Interviewer: The target is a Rieske-like [2Fe-2S] domain-containing protein from Trebouxiaceae, possibly just one domain of it.

Target sequence: MLYKSGDSYFCSAPNSTAYQFPLSDARVHLRGGKPAIEVPFDGTVYDLQSGKVLEWCPKNNPLRFVLGSLKAKATQEDLQVFPAEVEDGAILVKFG

Starting minibinder, 63 residues: GNLDDETYYFYVLLRVGPTKLYKIEIRRIGNEYFVVIRIENLSDEELSDAMDIAIEIAERLRQ

Computed backbone of the complex, before any changes:
């Protein structure tokens, strides 16, 4: 999954880690000036630079209370991210 | 050392909009793989789809 924030590109696995939700429907937002992504389904938030979980399945509405309760004892799983940069009109992503 | 860098090319069909034939470039430099996606003539959706395909191919090349 490829994201653009300002003049920078970010790349991740295509699906979220808690419920495998497509990240194509998610939007990038700034959190403390850094790009983050929120999963629309369960409300999980990742840092787009590191992939680290910032919020894990928060219980902030009736549906998400159920989704968060089901994941409360699960090991939190960071999003896989890949370093990305622009060079000579191309996006280069380091994999490996 | 890094004695034999390689570049791999793959032709794929992008289907998120009008069907397009696209050449994916993957570079191996030492033990690291790089996916290279040219920005020109692709929409944001096409760029993301091409990137997802390229990463899957790169995973298979690593074995």
């Amino acid at each position: 999954m490829l994201y653009k924030s300002g003049d920078s590109y970010f790349c991740s696995a295509p699906n979220s880690t808690a419920y495998q939700f497509p990240l194509s429907d998610a939007r990038v937002h700034l959190r403390g000036g850094k790009p983050a992504i929120e999963v629309p389904f369960d409300g999980t938030v990742y840092d787009l630079q590191s992939g680290k979980v910032l919020e894990w399945c928060p219980k902030n509405n009736p549906l998400r209370f159920v989704l968060g309760s089901l994941k409360a004892k699960a090991t939190q799983e960071d999003l896989q991210v890949f370093p990305a940069e622009v060079e000579d009109g191309a996006i280069l992503v380091k994999f490996g | 050392g890094n004695l034999d860098d390689e570049t791999y090319y793959f032709y794929v069909l992008l289907r998120v909009g009008p069907t397009k034939l696209y050449k994916i470039e993957i570079r191996r430099i030492g033990n690291e793989y790089f996916v290279v996606i040219r920005i020109e003539n692709l929409s944001d959706e096409e760029l993301s789809d091409a990137m997802d395909i390229a990463i899957e191919i790169a995973e298979r090349l690593r074995q």

How does the binder sit?

Designer: Every structure and binding effect here is computed, not measured. The binder's third strand pairs with the target's Gly89 to Phe95 through backbone hydrogen bonds from residues 33, 35, 37 and 39. Its helix lies across the target's Met1, Leu2, Phe82, Val93 and Phe95. Each candidate makes swaps in the binder and is compared with the template, the best design so far.

Interviewer: Is weaker binding predicted for valine 35 to aspartate with isoleucine 55 to alanine?

Designer: Yes, predicted binding is far weaker, with no reliable pose. In the template, Val35 pairs with the target's Val93, and Ile55 covers its Phe82 and Phe95. Adding charge while shrinking that hydrophobic cover probably hurts.

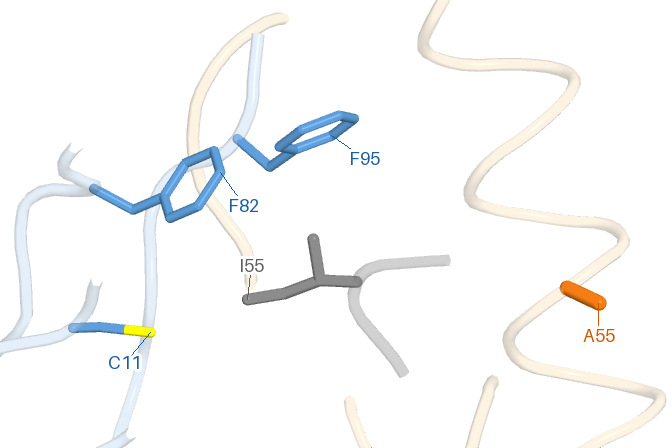
Isoleucine 55 to alanine, overlaid on the template's pose near the target's Phe82 and Phe95, with the old side chain gray, the new orange and target residues blue. Here and below, any dashes link polar atoms that lie close in one sampled model; a bond that most other predictions lack is treated as absent in the text.

Interviewer: After glutamate 32 to lysine, arginine 38 to lysine and leucine 47 to asparagine, does binding go down?

Designer: Yes, sharply in the prediction, and the placement becomes uncertain. Glu32's salt bridge partner, the target's Lys94, could repel a lysine. But Arg38, against the target's Ala90, and Leu47, grazing its Leu2, change too.

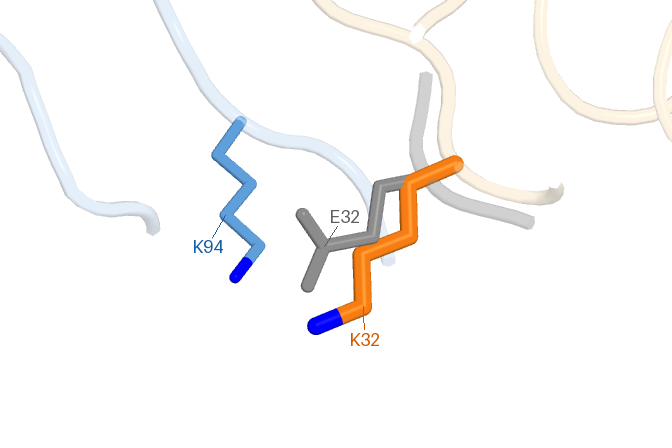
Glutamate 32 to lysine beside the target's Lys94.

Interviewer: Is binding impaired by phenylalanine 34 to alanine, arginine 38 to serine and alanine 58 to lysine?

Designer: Yes, severely, by prediction; no convincing complex forms. The first two swaps shorten side chains resting on the target's Lys94 and Ala90, while lysine may crowd its Phe95 where alanine fits.

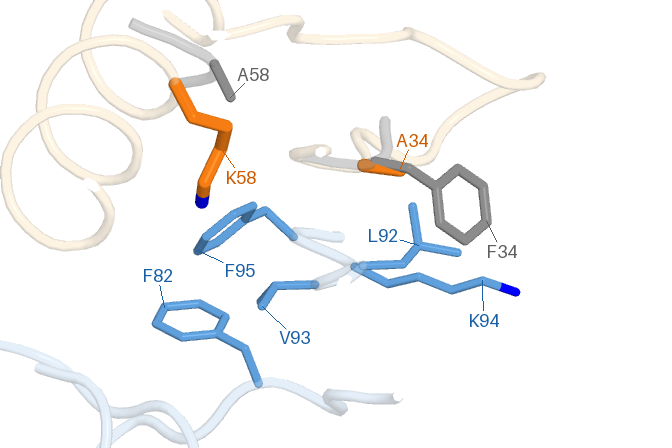
Phenylalanine 34 to alanine and alanine 58 to lysine, with the target's Lys94 and Phe95.

Interviewer: Is it true that valine 36 to aspartate with arginine 38 to valine leaves binding unaffected?

Designer: No, predicted binding plunges and the pose is unresolved. Aspartate is a poor former of strands and an unlikely partner for the target's Leu92, which Val36 touches. Losing arginine beside the target's Ala90 may contribute.

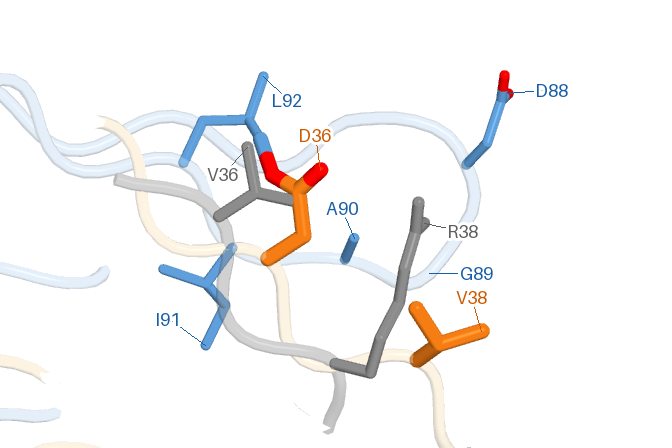
Valine 36 to aspartate and arginine 38 to valine, near the target's Ala90 and Leu92.

Interviewer: Imagine valine 36 to phenylalanine, isoleucine 39 to phenylalanine and glutamate 59 to tryptophan. How does affinity compare?

Designer: Computed affinity is far lower, without a dependable pose. The original residues meet the target's Leu92, Gly89 to Ile91, and Phe95, respectively. These rings may be too bulky there.

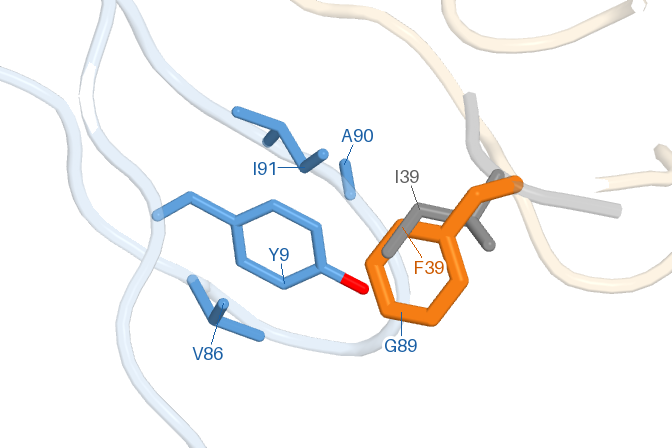
Isoleucine 39 to phenylalanine near the target's Gly89, Ala90 and Ile91.

Interviewer: I'm tempted to skip glutamate 32 to threonine with glutamate 59 to arginine. Would I miss a better binder?

Designer: Yes, it is predicted to bind better and becomes the template. Thr32 still touches the target's Lys94, without the salt bridge, and Arg59 keeps the contact with its Phe95. Threonine suits strands and arginine can lie against aromatic rings, so either might help.

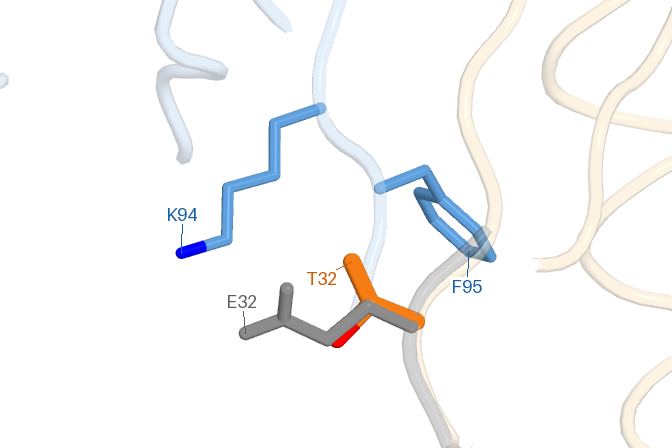
Glutamate 32 to threonine beside the target's Lys94 and Phe95.

Interviewer: Is weaker binding expected from tyrosine 33 to methionine, isoleucine 37 to threonine and arginine 62 to tyrosine?

Designer: Yes, weaker binding is predicted. The backbone bonds to the target's Phe95 and Ile91 survive, Tyr62 touches its Gly96 as well as Phe95, and the binder's Leu47 gains packing. The contacts don't explain the decline.

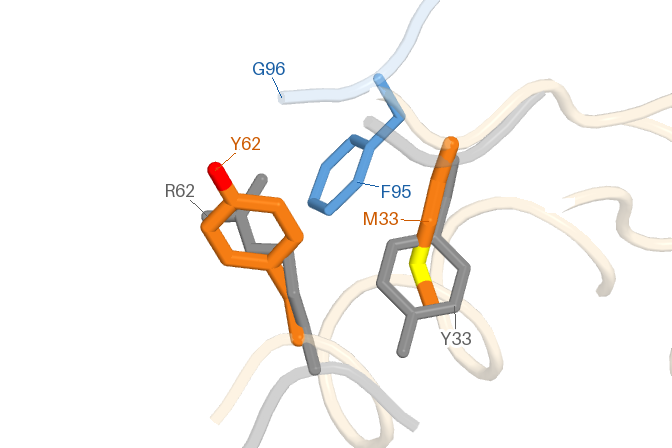
Tyrosine 33 to methionine and arginine 62 to tyrosine, near the target's Phe95 and Gly96.

Interviewer: With isoleucine 39 to valine and arginine 62 to leucine, does binding fall?

Designer: Yes, predicted binding falls steeply, leaving no trustworthy pose. Valine may underfill Ile39's space against the target's Gly89 to Ile91, and leucine lacks arginine's reach and charge beside its Phe95.

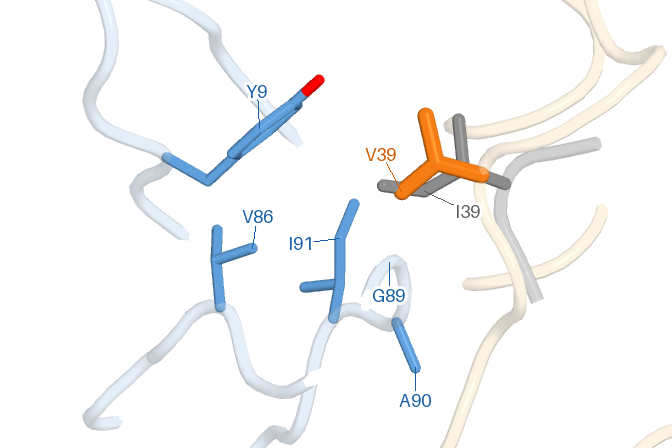
Isoleucine 39 to valine near the target's Gly89, Ala90 and Ile91.

Interviewer: Do serine 48 to alanine and isoleucine 55 to glutamate impair binding?

Designer: Yes, predicted binding is impaired. Alanine cannot make serine's hydrogen bond to the target's Leu2 backbone. Glu55 bonds to the target's Met1 backbone but leaves its Phe82, apparently a poor trade.

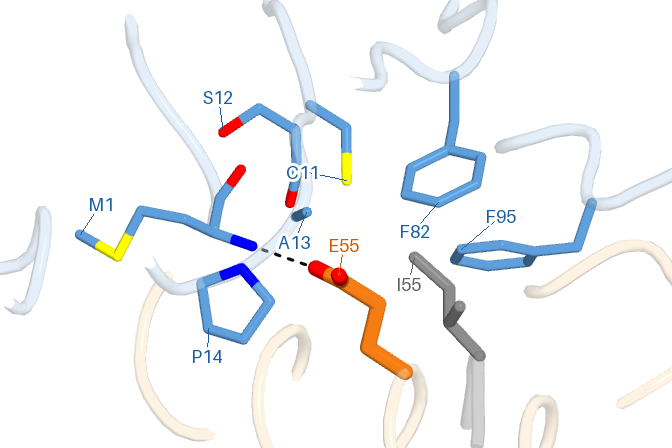
Isoleucine 55 to glutamate among the target's Met1, Phe82 and Phe95.

Interviewer: Would arginine 38 to leucine with methionine 51 to phenylalanine leave binding unchanged?

Designer: No, modelled binding drops. In this template, Arg38 hydrogen-bonds to the target's Asp88 backbone, which leucine cannot do. Phe51 reaches the target's Met1, Leu2 and Phe82 but loses its Ile91, so wider contact need not mean a better fit.

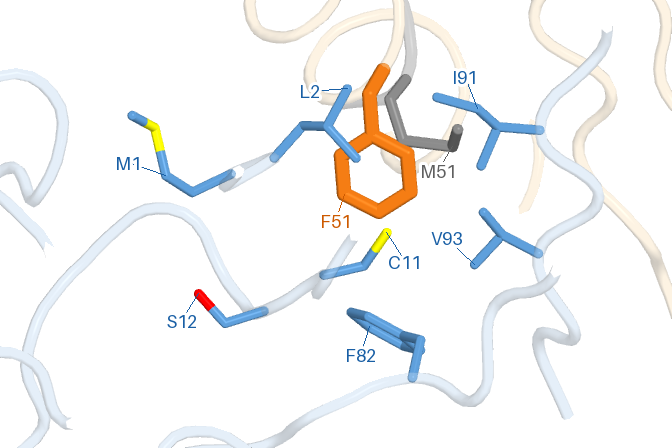
Methionine 51 to phenylalanine among the target's Met1, Leu2, Phe82 and Ile91.

Interviewer: Picture lysine 23 to proline, valine 36 to isoleucine and arginine 38 to proline. Where does affinity land?

Designer: Below the template's, by prediction. Ile36 sits more firmly on the target's Leu92, but Pro38 loses the bond to its Asp88. Position 23 has no lasting target contact, though either proline could disturb the binder's strands.

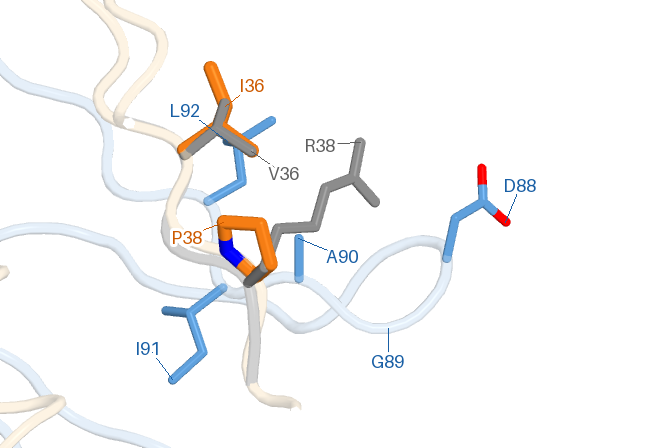
Valine 36 to isoleucine and arginine 38 to proline, near the target's Asp88 and Leu92.

Interviewer: If I pass over threonine 32 to tryptophan with valine 35 to glutamate, do I miss a better binder?

Designer: No, predicted binding declines greatly, and no pose is credible. Tryptophan adds bulk by the target's Lys94, and an acid again replaces the valine paired with its Val93. That charge is suspect, though never tried alone.

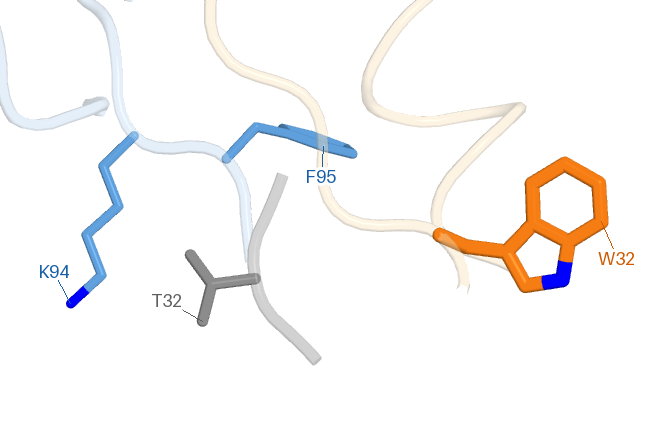
Threonine 32 to tryptophan, overlaid on the template's pose near the target's Lys94 and Phe95.

Interviewer: Is weaker binding predicted for phenylalanine 34 to tryptophan with arginine 62 to lysine?

Designer: No, better binding is predicted, and both swaps enter the template. Phe34 rests only on the target's Lys94, whereas Trp34 also spans its Leu92 and Val93. That broader cover plausibly helps, while Lys62 keeps the charge and the contact with the target's Phe95.

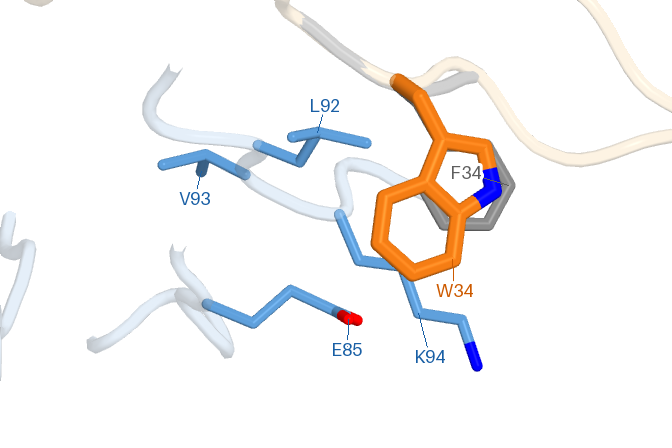
Phenylalanine 34 to tryptophan over the target's Leu92, Val93 and Lys94.

Interviewer: After valine 36 to isoleucine, isoleucine 37 to valine and alanine 54 to glycine, is binding down?

Designer: No, predicted binding goes up, making this the template. Ile36 firms up a glancing contact with the target's Leu92, Val37 stays paired with its Ile91, and Gly54 has no regular target contact. Trp34 also reaches the target's Glu85. Isoleucine at 36 may help, its earlier appearance perhaps masked by the prolines.

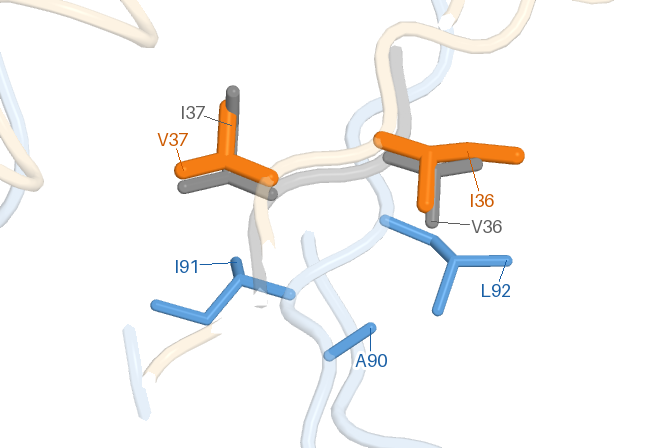
Valine 36 to isoleucine and isoleucine 37 to valine, along the target's Ala90, Ile91 and Leu92.

Interviewer: Is binding impaired by isoleucine 36 to threonine with serine 48 to alanine?

Designer: Yes, heavily, as computed. Thr36 still meets the target's Leu92 but is more polar, and Ala48 again loses the bond to its Leu2. Trp34 and Ile55 also lose the target's Glu85 and Phe82, respectively.

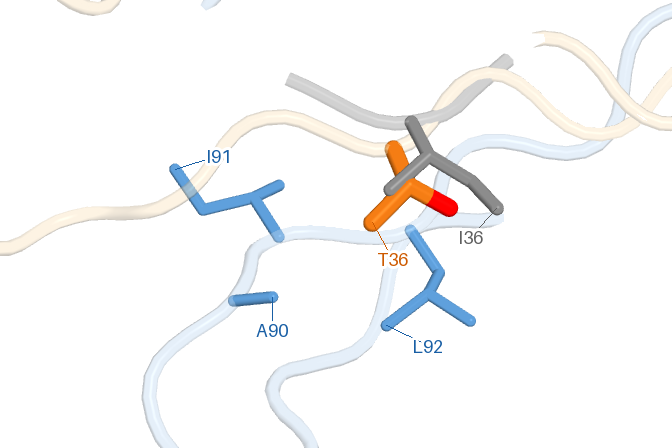
Isoleucine 36 to threonine beside the target's Leu92.

Interviewer: Is binding unaffected by leucine 47 to valine, serine 48 to asparagine and aspartate 52 to alanine?

Designer: No, the predicted drop is large. Val47, like leucine, only brushes the target. Asn48 keeps the hydrogen bond to the target's Leu2 but not the packing, and Ala52 loses the bond to its Met1. The helix's hold on this chain end probably loosens.

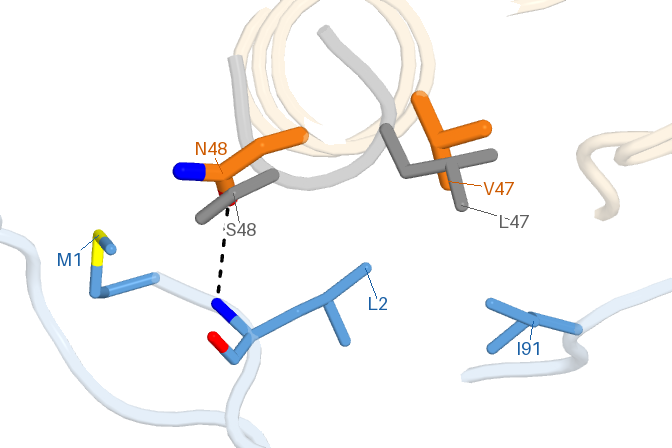
Serine 48 to asparagine and leucine 47 to valine, near the target's Met1, Leu2 and Ile91.

Interviewer: Imagine tyrosine 33 to phenylalanine with valine 37 to isoleucine. How does affinity compare?

Designer: Predicted affinity is roughly unchanged, so the template stays. Both backbone bonds persist, as suits conservative swaps. Phe33 adds packing on the target's Phe95, while Ser48 slips from its Met1.

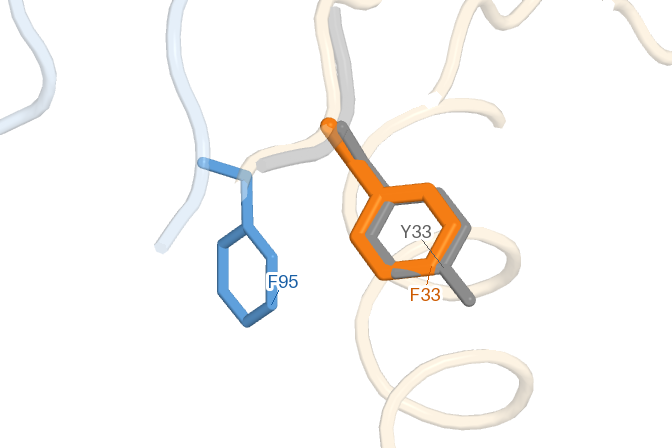
Tyrosine 33 to phenylalanine beside the target's Phe95.

Interviewer: Which design comes out best?

Designer: The one carrying Thr32, Trp34, Ile36, Val37, Gly54, Arg59 and Lys62. It has a confidently modelled interface and is predicted to bind far better than the start.

Final sequence: GNLDDETYYFYVLLRVGPTKLYKIEIRRIGNTYWVIVRIENLSDEELSDAMDIGIEIARRLKQ

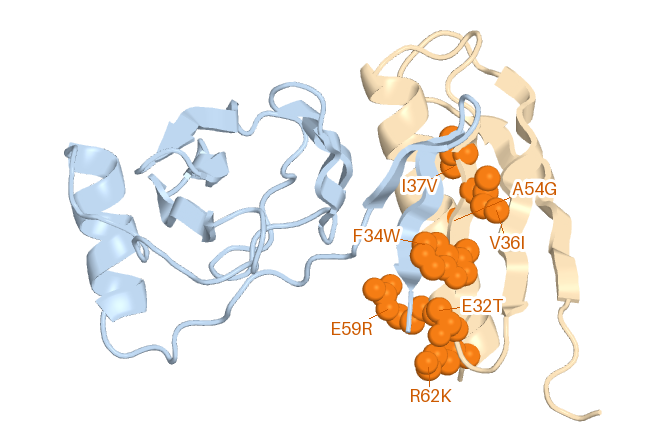
The final complex, target pale blue and binder pale orange, with side chains that differ from the start as orange spheres.

Interviewer: What does this target want from a binder?

Designer: The predictions favor a strand paired through binder positions 33, 35, 37 and 39, with tryptophan at 34 and isoleucine at 36 over the target's Leu92 to Lys94. Arg38 reaches the target's Asp88 backbone, and Ile39 fits against its Ile91. On the helix, they favor Ser48 and Asp52 bonding to the target's first two residues, hydrophobic Met51 and Ile55, and small Ala58 with long, positive side chains at 59 and 62 around the target's Phe95.

They disfavor candidates with acids at binder positions 35, 36 or 55, strand prolines, a resized 39, or replacements for Arg38 or Ser48. Since swaps always come in groups, each single preference remains an inference.